The target is a bacterial carboxymuconolactone decarboxylase family protein.

Target sequence: MEKKITETKRLLHYTDKSIKEIAVVAALTAMGTATPQLKVHINAALNVGLTPEEISEIMILMSLYAGFPASLNGTFALKEVLEQRGSKK

Starting minibinder sequence: SWSRKELIAYIELVIRNLKRQIRIVEEMAPDAKDDKKKKLKKAIKKERKLLKRVRKLYAEVKSSPDDEKKVKRLEKELDDIIREINRVRVN

Predicted structure:
Amino acid sequence: MEKKITETKRLLHYTDKSIKEIAVVAALTAMGTATPQLKVHINAALNVGLTPEEISEIMILMSLYAGFPASLNGTFALKEVLEQRGSKK
Amino acid sequence: SWSRKELIAYIELVIRNLKRQIRIVEEMAPDAKDDKKKKLKKAIKKERKLLKRVRKLYAEVKSSPDDEKKVKRLEKELDDIIREINRVRVN
Repeated sequence: MEKKITETKRLLHYTDKSIKEIAVVAALTAMGTATPQLKVHINAALNVGLTPEEISEIMILMSLYAGFPASLNGTFALKEVLEQRGSKK
Repeated sequence: SWSRKELIAYIELVIRNLKRQIRIVEEMAPDAKDDKKKKLKKAIKKERKLLKRVRKLYAEVKSSPDDEKKVKRLEKELDDIIREINRVRVN
């Protein structure tokens, strides 16, 4: 549990978790075969402080390395996650 | 099988993503070596032509009646454009 971690340690863990979630989102987007898992990690990335705009940039970057269809799938998954979070159901 | 509404929404994503990809490539080109810079500039030109084609398709879908045969044809055209975008090498 991180509740006893000092503010400095919390910021370091937050940054580390953010880097890991960036990598996982990018990998799952590039693979294109696990949309439910991708949505889980988009949520995790938002929860650790990445913005929708930052996650969208990951998806656009994947068009250069994984192809335009993979990028579109990832962008659509982000859109769906944001809609679900907005409805809070 | 795509509804007209679904096709419109998907085209909007294609346009948004292609515009943003072009912007990334434009930002890469000034820092690239001469051969790479030429290739990136050619890629930008190709993608801008494809963006014009997607925008024309978008306008056609929006102005068309909700006819299953027509929507299927326009979806196929979109798929062809996406394949062409994917063939543009920017790395």

All structures and outcomes here are computed predictions, and none has been confirmed by experiment.

Trial 1. Binder L13 rests on target F76, I82 on target P69 and L72, and N86 touches target P69 and hydrogen-bonds to the target's F68 backbone. What do L13->R, I82->Y and N86->I do together?

Result: The modelled interface deteriorates sharply, with no reliable binding pose. The added charge, added bulk or removed hydrogen-bonding group could each be responsible.

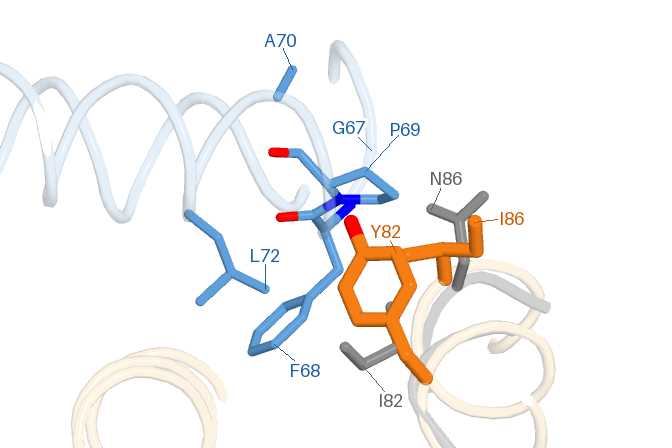
I82->Y and N86->I overlaid on the starting pose near target F68, P69 and L72, with old side chains gray, new ones orange and target residues blue. The close-ups each come from a single predicted structure, whose polar contacts are dashed; the text goes by what most predictions agree on, which may be fewer bonds.

Trial 2. Binder I85 contacts target F68, and V90, in the terminal loop, contacts target L64. How do I85->H and V90->T fare?

Result: The pair is predicted to destabilize the complex greatly, leaving its placement uncertain. Both bring polar groups to hydrophobic partners, a plausible cost.

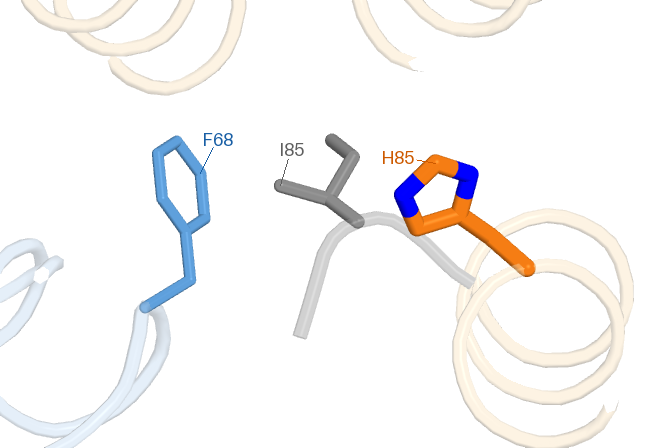
I85->H overlaid on the starting pose beside target F68.

Trial 3. Binder I24, in helix 1, lies against target I60, while N86, in helix 3, bonds to the target backbone. What follows from I24->F with N86->V?

Result: Affinity is expected to fall steeply, and no dependable pose emerges. Valine cannot make the side-chain hydrogen bond, and phenylalanine may crowd its site, but the effects cannot be separated.

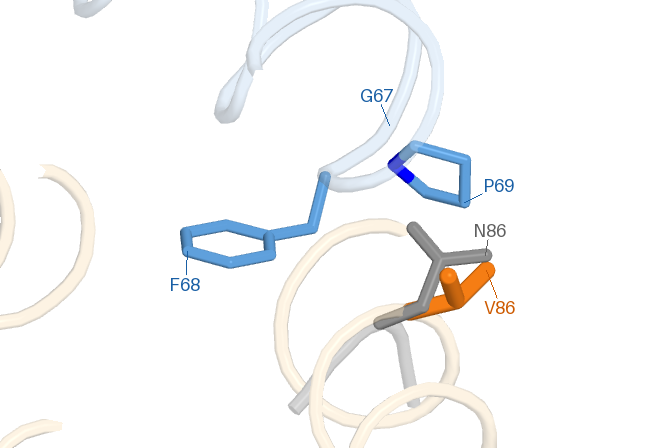
N86->V overlaid on the starting pose near target G67, F68 and P69.

Trial 4. Binder L13 touches only F76 on the target. What does L13->V change?

Result: This substitution is predicted to stabilize the complex, and the variant becomes the current lead. V13 meets target T75, F76 and K79, and binder Y10 gains contact with F76. The shorter side chain may let the helices settle closer.

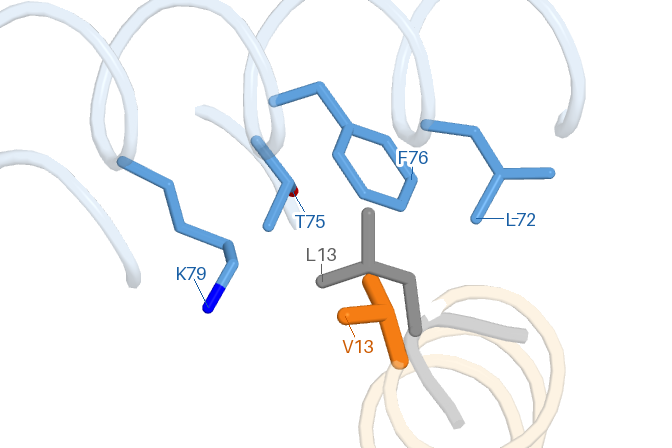
L13->V with target L72, T75, F76 and K79.

Trial 5. Binder V14 contacts target F68 and L72, Q21 hydrogen-bonds to target S63 and touches L64, and binder E68 has no stable partner on the target. What about V14->S, Q21->L and E68->P?

Result: The modelled interface improves, and all three carry forward. S14 only grazes its former partners, binder P68 stays out of contact, and L21 lies against S63 and L64 without the hydrogen bonds. Binder I82 also gains packing on target F68 and P69. Leucine may suit this hydrophobic patch, though no substitution can be credited alone.

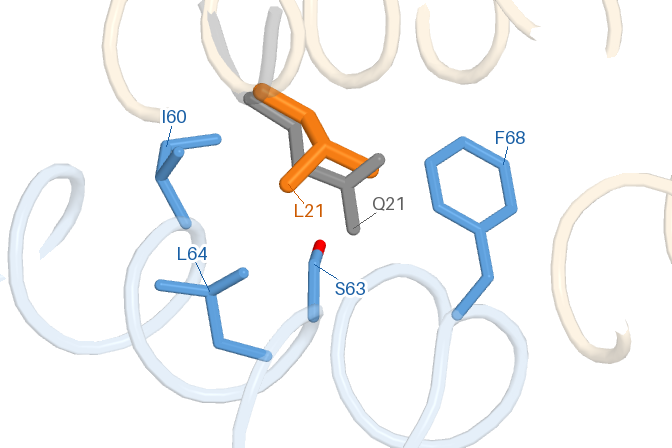
Q21->L with target I60, S63, L64 and F68.

Trial 6. Binder I82, in helix 3, now spans target F68, P69 and L72. What is the effect of I82->N?

Result: It is expected to reduce affinity. N82 retains only F68, suggesting that a polar amide covers this nonpolar cluster poorly.

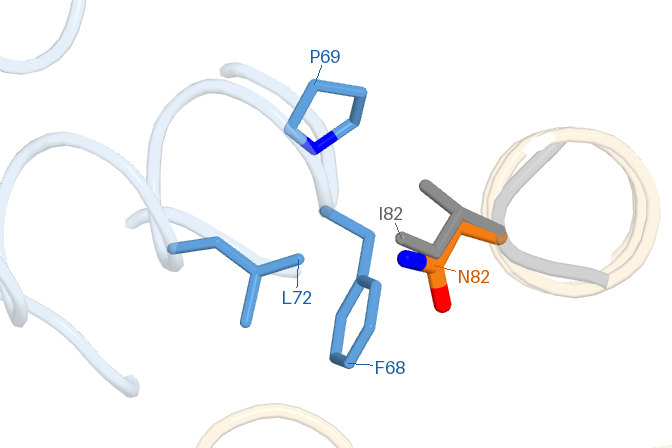
I82->N with target F68, P69 and L72.

Trial 7. One turn along, binder I85 leans on target F68. How does I85->Y compare?

Result: A large destabilization is predicted. Y85 makes no lasting target contact. Helix 1 gains some packing, but binder N17 loses its hydrogen bond to target S71 and its contact with L72, and binder R20 loses its bond to target S56. The bulky ring probably shifts the whole binder.

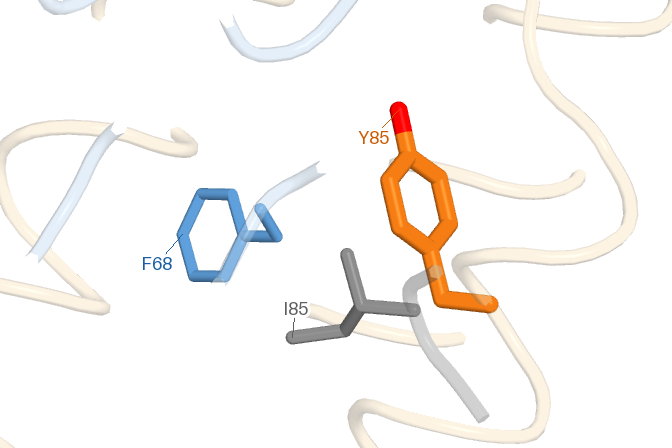
I85->Y beside target F68.

Trial 8. Binder N17 sits among target I60, F68 and L72 and hydrogen-bonds to S71 and T75, while binder N86 bonds to the F68 backbone. What happens with N17->W and N86->H?

Result: The modelled interface deteriorates severely, and the binder has no trustworthy placement. Tryptophan seems too large for this enclosed site, although histidine may share the blame.

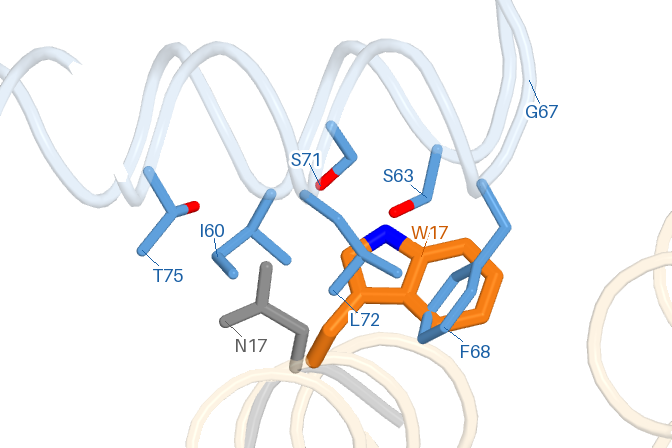
N17->W overlaid on the current lead's pose among target I60, F68, S71, L72 and T75.

Trial 9. Binder I24 rests on target I60. What does its isomer do, in I24->L?

Result: The substitution is expected to enhance affinity and joins the current lead. L24 contacts target L64 instead, and binder V13 picks up contact with target K79. With size unchanged, the gain probably comes from shape or leucine's greater preference for helices.

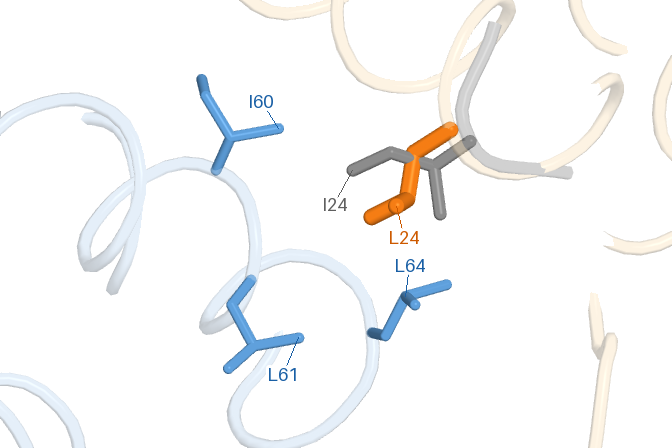
I24->L with target I60, L61 and L64.

Trial 10. Binder N86 bonds to the target's F68 backbone and touches P69. What comes of lengthening it by one carbon, N86->Q?

Result: The change is predicted to destabilize the complex. Q86 keeps both interactions, so contacts do not explain the loss. The longer chain may be harder to hold in position.

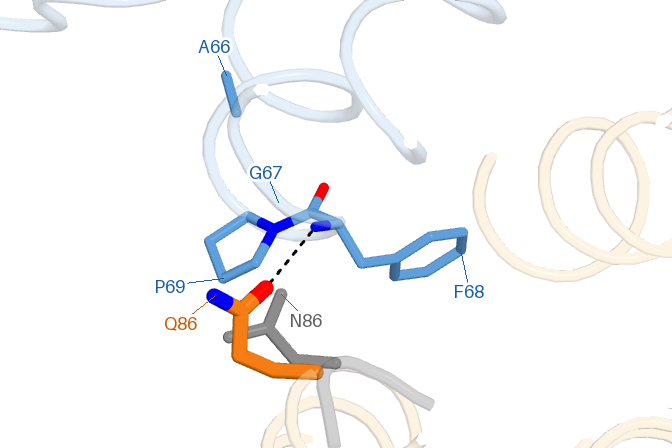
N86->Q with target G67, F68 and P69.

Trial 11. Binder V13 nestles against target T75, F76 and K79. How is V13->K received?

Result: Predicted affinity drops a long way, although K13 touches the same residues. Repulsion from target K79 is a plausible cause, and valine's advantage over leucine also suggests limited room.

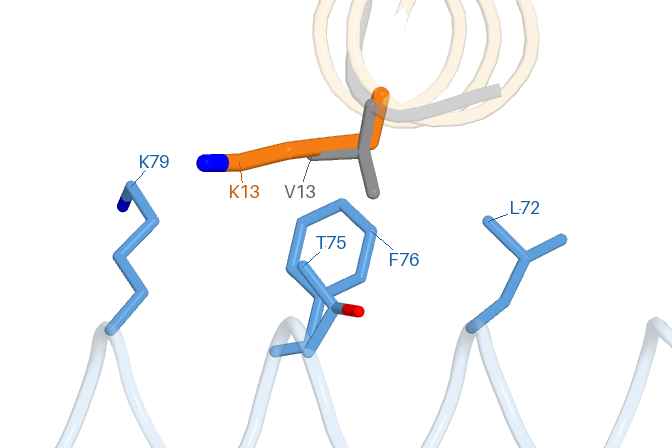
V13->K with target T75, F76 and K79.

Trial 12. Binder R20 forms a salt bridge with target E57, hydrogen-bonds to S56 and lies across I60. What does R20->M do?

Result: The modelled interface deteriorates. M20 keeps the I60 contact but neither polar link, which suggests that arginine's charged tip matters.

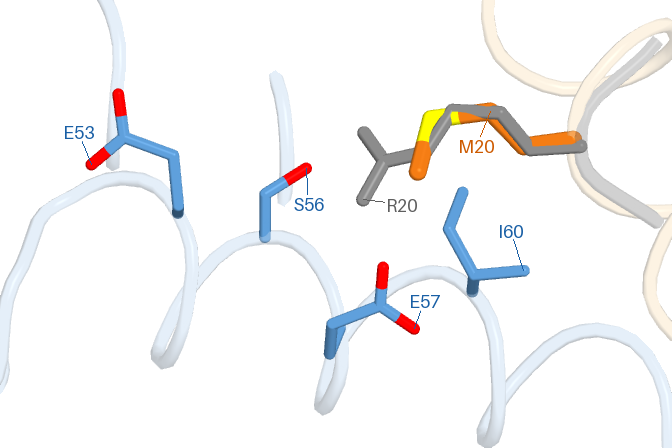
R20->M with target S56, E57 and I60.

Trial 13. In helix 1, binder L18 touches target F68 and L24 touches target L64. What do L18->A and L24->M bring?

Result: Together they are expected to reduce affinity. A18 still meets F68, while M24 moves to target I60 and L61. Either thinner coverage of F68 or the departure from L64 could account for it.

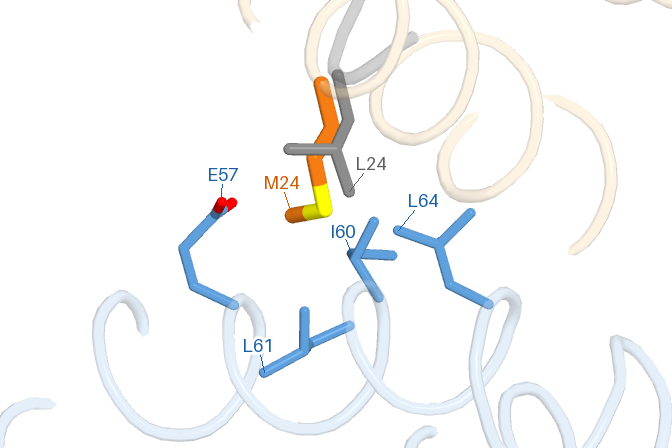
L24->M with target I60, L61 and L64.

Trial 14. Binder A9, in helix 1, contacts target F76, whereas I81, in helix 3, makes no regular target contact. What is the outcome of A9->D with I81->L?

Result: The pair is predicted to stabilize the complex, and both enter the current lead. D9 merely brushes F76 and L81 stays off the target, so the contacts leave the gain unexplained.

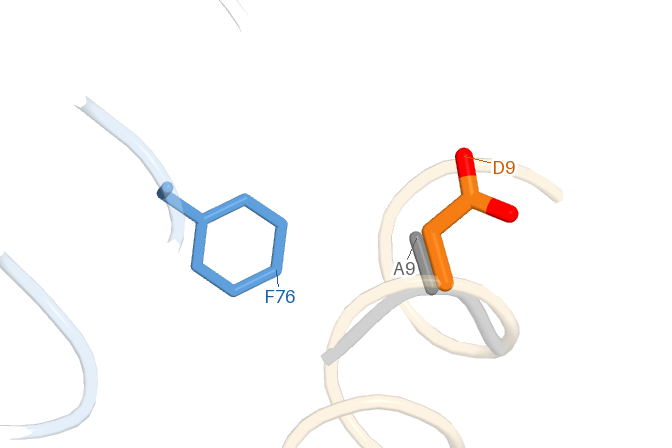
A9->D beside target F76.

Trial 15. Binder R20 engages target S56, E57 and I60, I85 touches target F68, and N86 bonds to that residue's backbone. What follows from R20->Q, I85->V and N86->I?

Result: The modelled interface deteriorates drastically, with no credible pose. Giving up a salt bridge, a backbone hydrogen bond and some nonpolar bulk at once is probably too much.

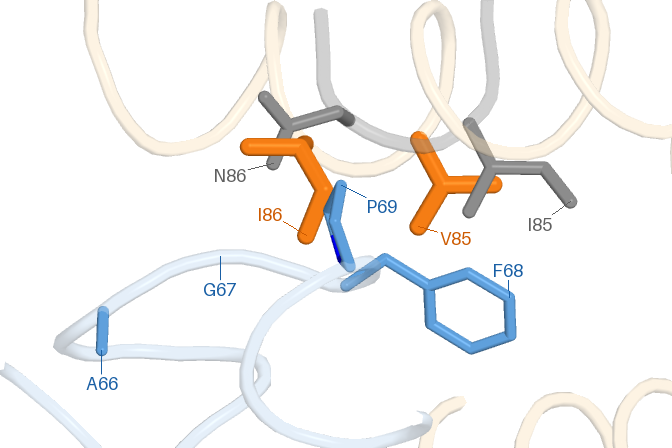
N86->I and I85->V overlaid on the current lead's pose near target G67, F68 and P69.

Trial 16. Binder L78, in helix 3, has no persistent target contact, and N86 engages target F68 and P69. How do L78->Y and N86->D compare with the current lead?

Result: Predicted affinity is essentially unchanged, and neither is kept. Y78 skims target L72, and binder D9 and L21 gain contact with target F76 and F68, respectively. D86 preserves both of asparagine's interactions, perhaps because it has the same length and can also accept a hydrogen bond.

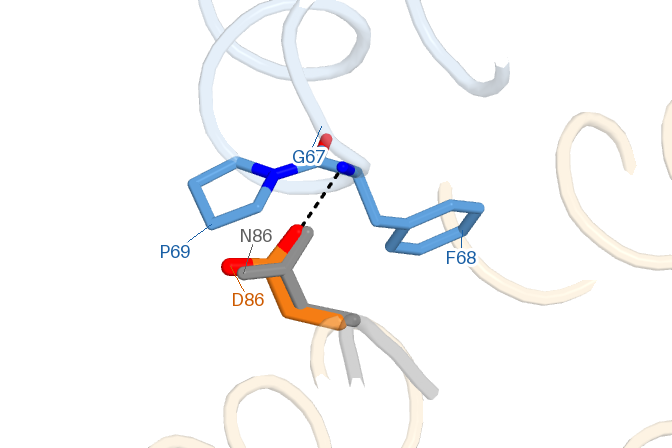
N86->D with target G67, F68 and P69.

The best design is the lead from trial 14, carrying A9->D, L13->V, V14->S, Q21->L, I24->L, E68->P and I81->L. Its interface is confidently modelled, and it is expected to bind far better than the starting design.

Final sequence: SWSRKELIDYIEVSIRNLKRLIRLVEEMAPDAKDDKKKKLKKAIKKERKLLKRVRKLYAEVKSSPDDPKKVKRLEKELDDLIREINRVRVN

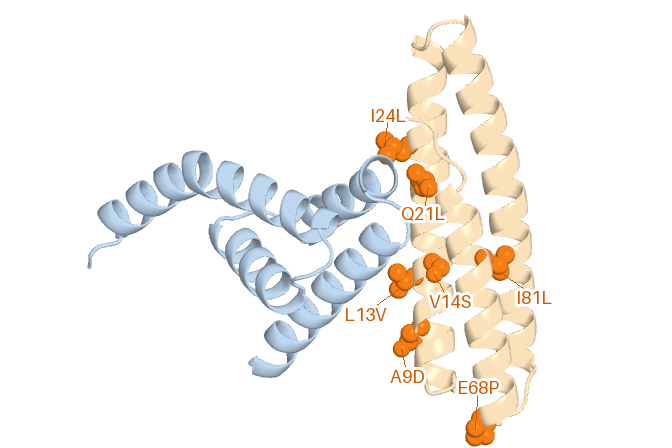
The final complex, with the target pale blue, the binder pale orange and side chains that differ from the start as orange spheres.

The predictions favor a binder that covers the target's hydrophobic surface with closely fitting, mostly aliphatic side chains. Binder L18, I82 and I85 gather around target F68, with I82 also reaching P69 and L72. Binder L21, L24 and V90 cover target L64, Y10 spans target L72 and F76, and a compact valine at binder position 13 suits target T75, F76 and K79.

They also favor keeping the polar anchors: binder N17 bonded to target S71 and T75, R20 paired with target E57 and S56, and a short hydrogen-bonding residue at 86 for the target's F68 backbone. Binder N91 adds a bond to the target's L64 backbone, though it was never varied.

The single substitutions to avoid in the binder are lysine at 13, methionine at 20, asparagine at 82, tyrosine at 85 and glutamine at 86. Tryptophan at 17 and nonpolar residues at 86 also look unfavorable, but were tried only alongside other changes.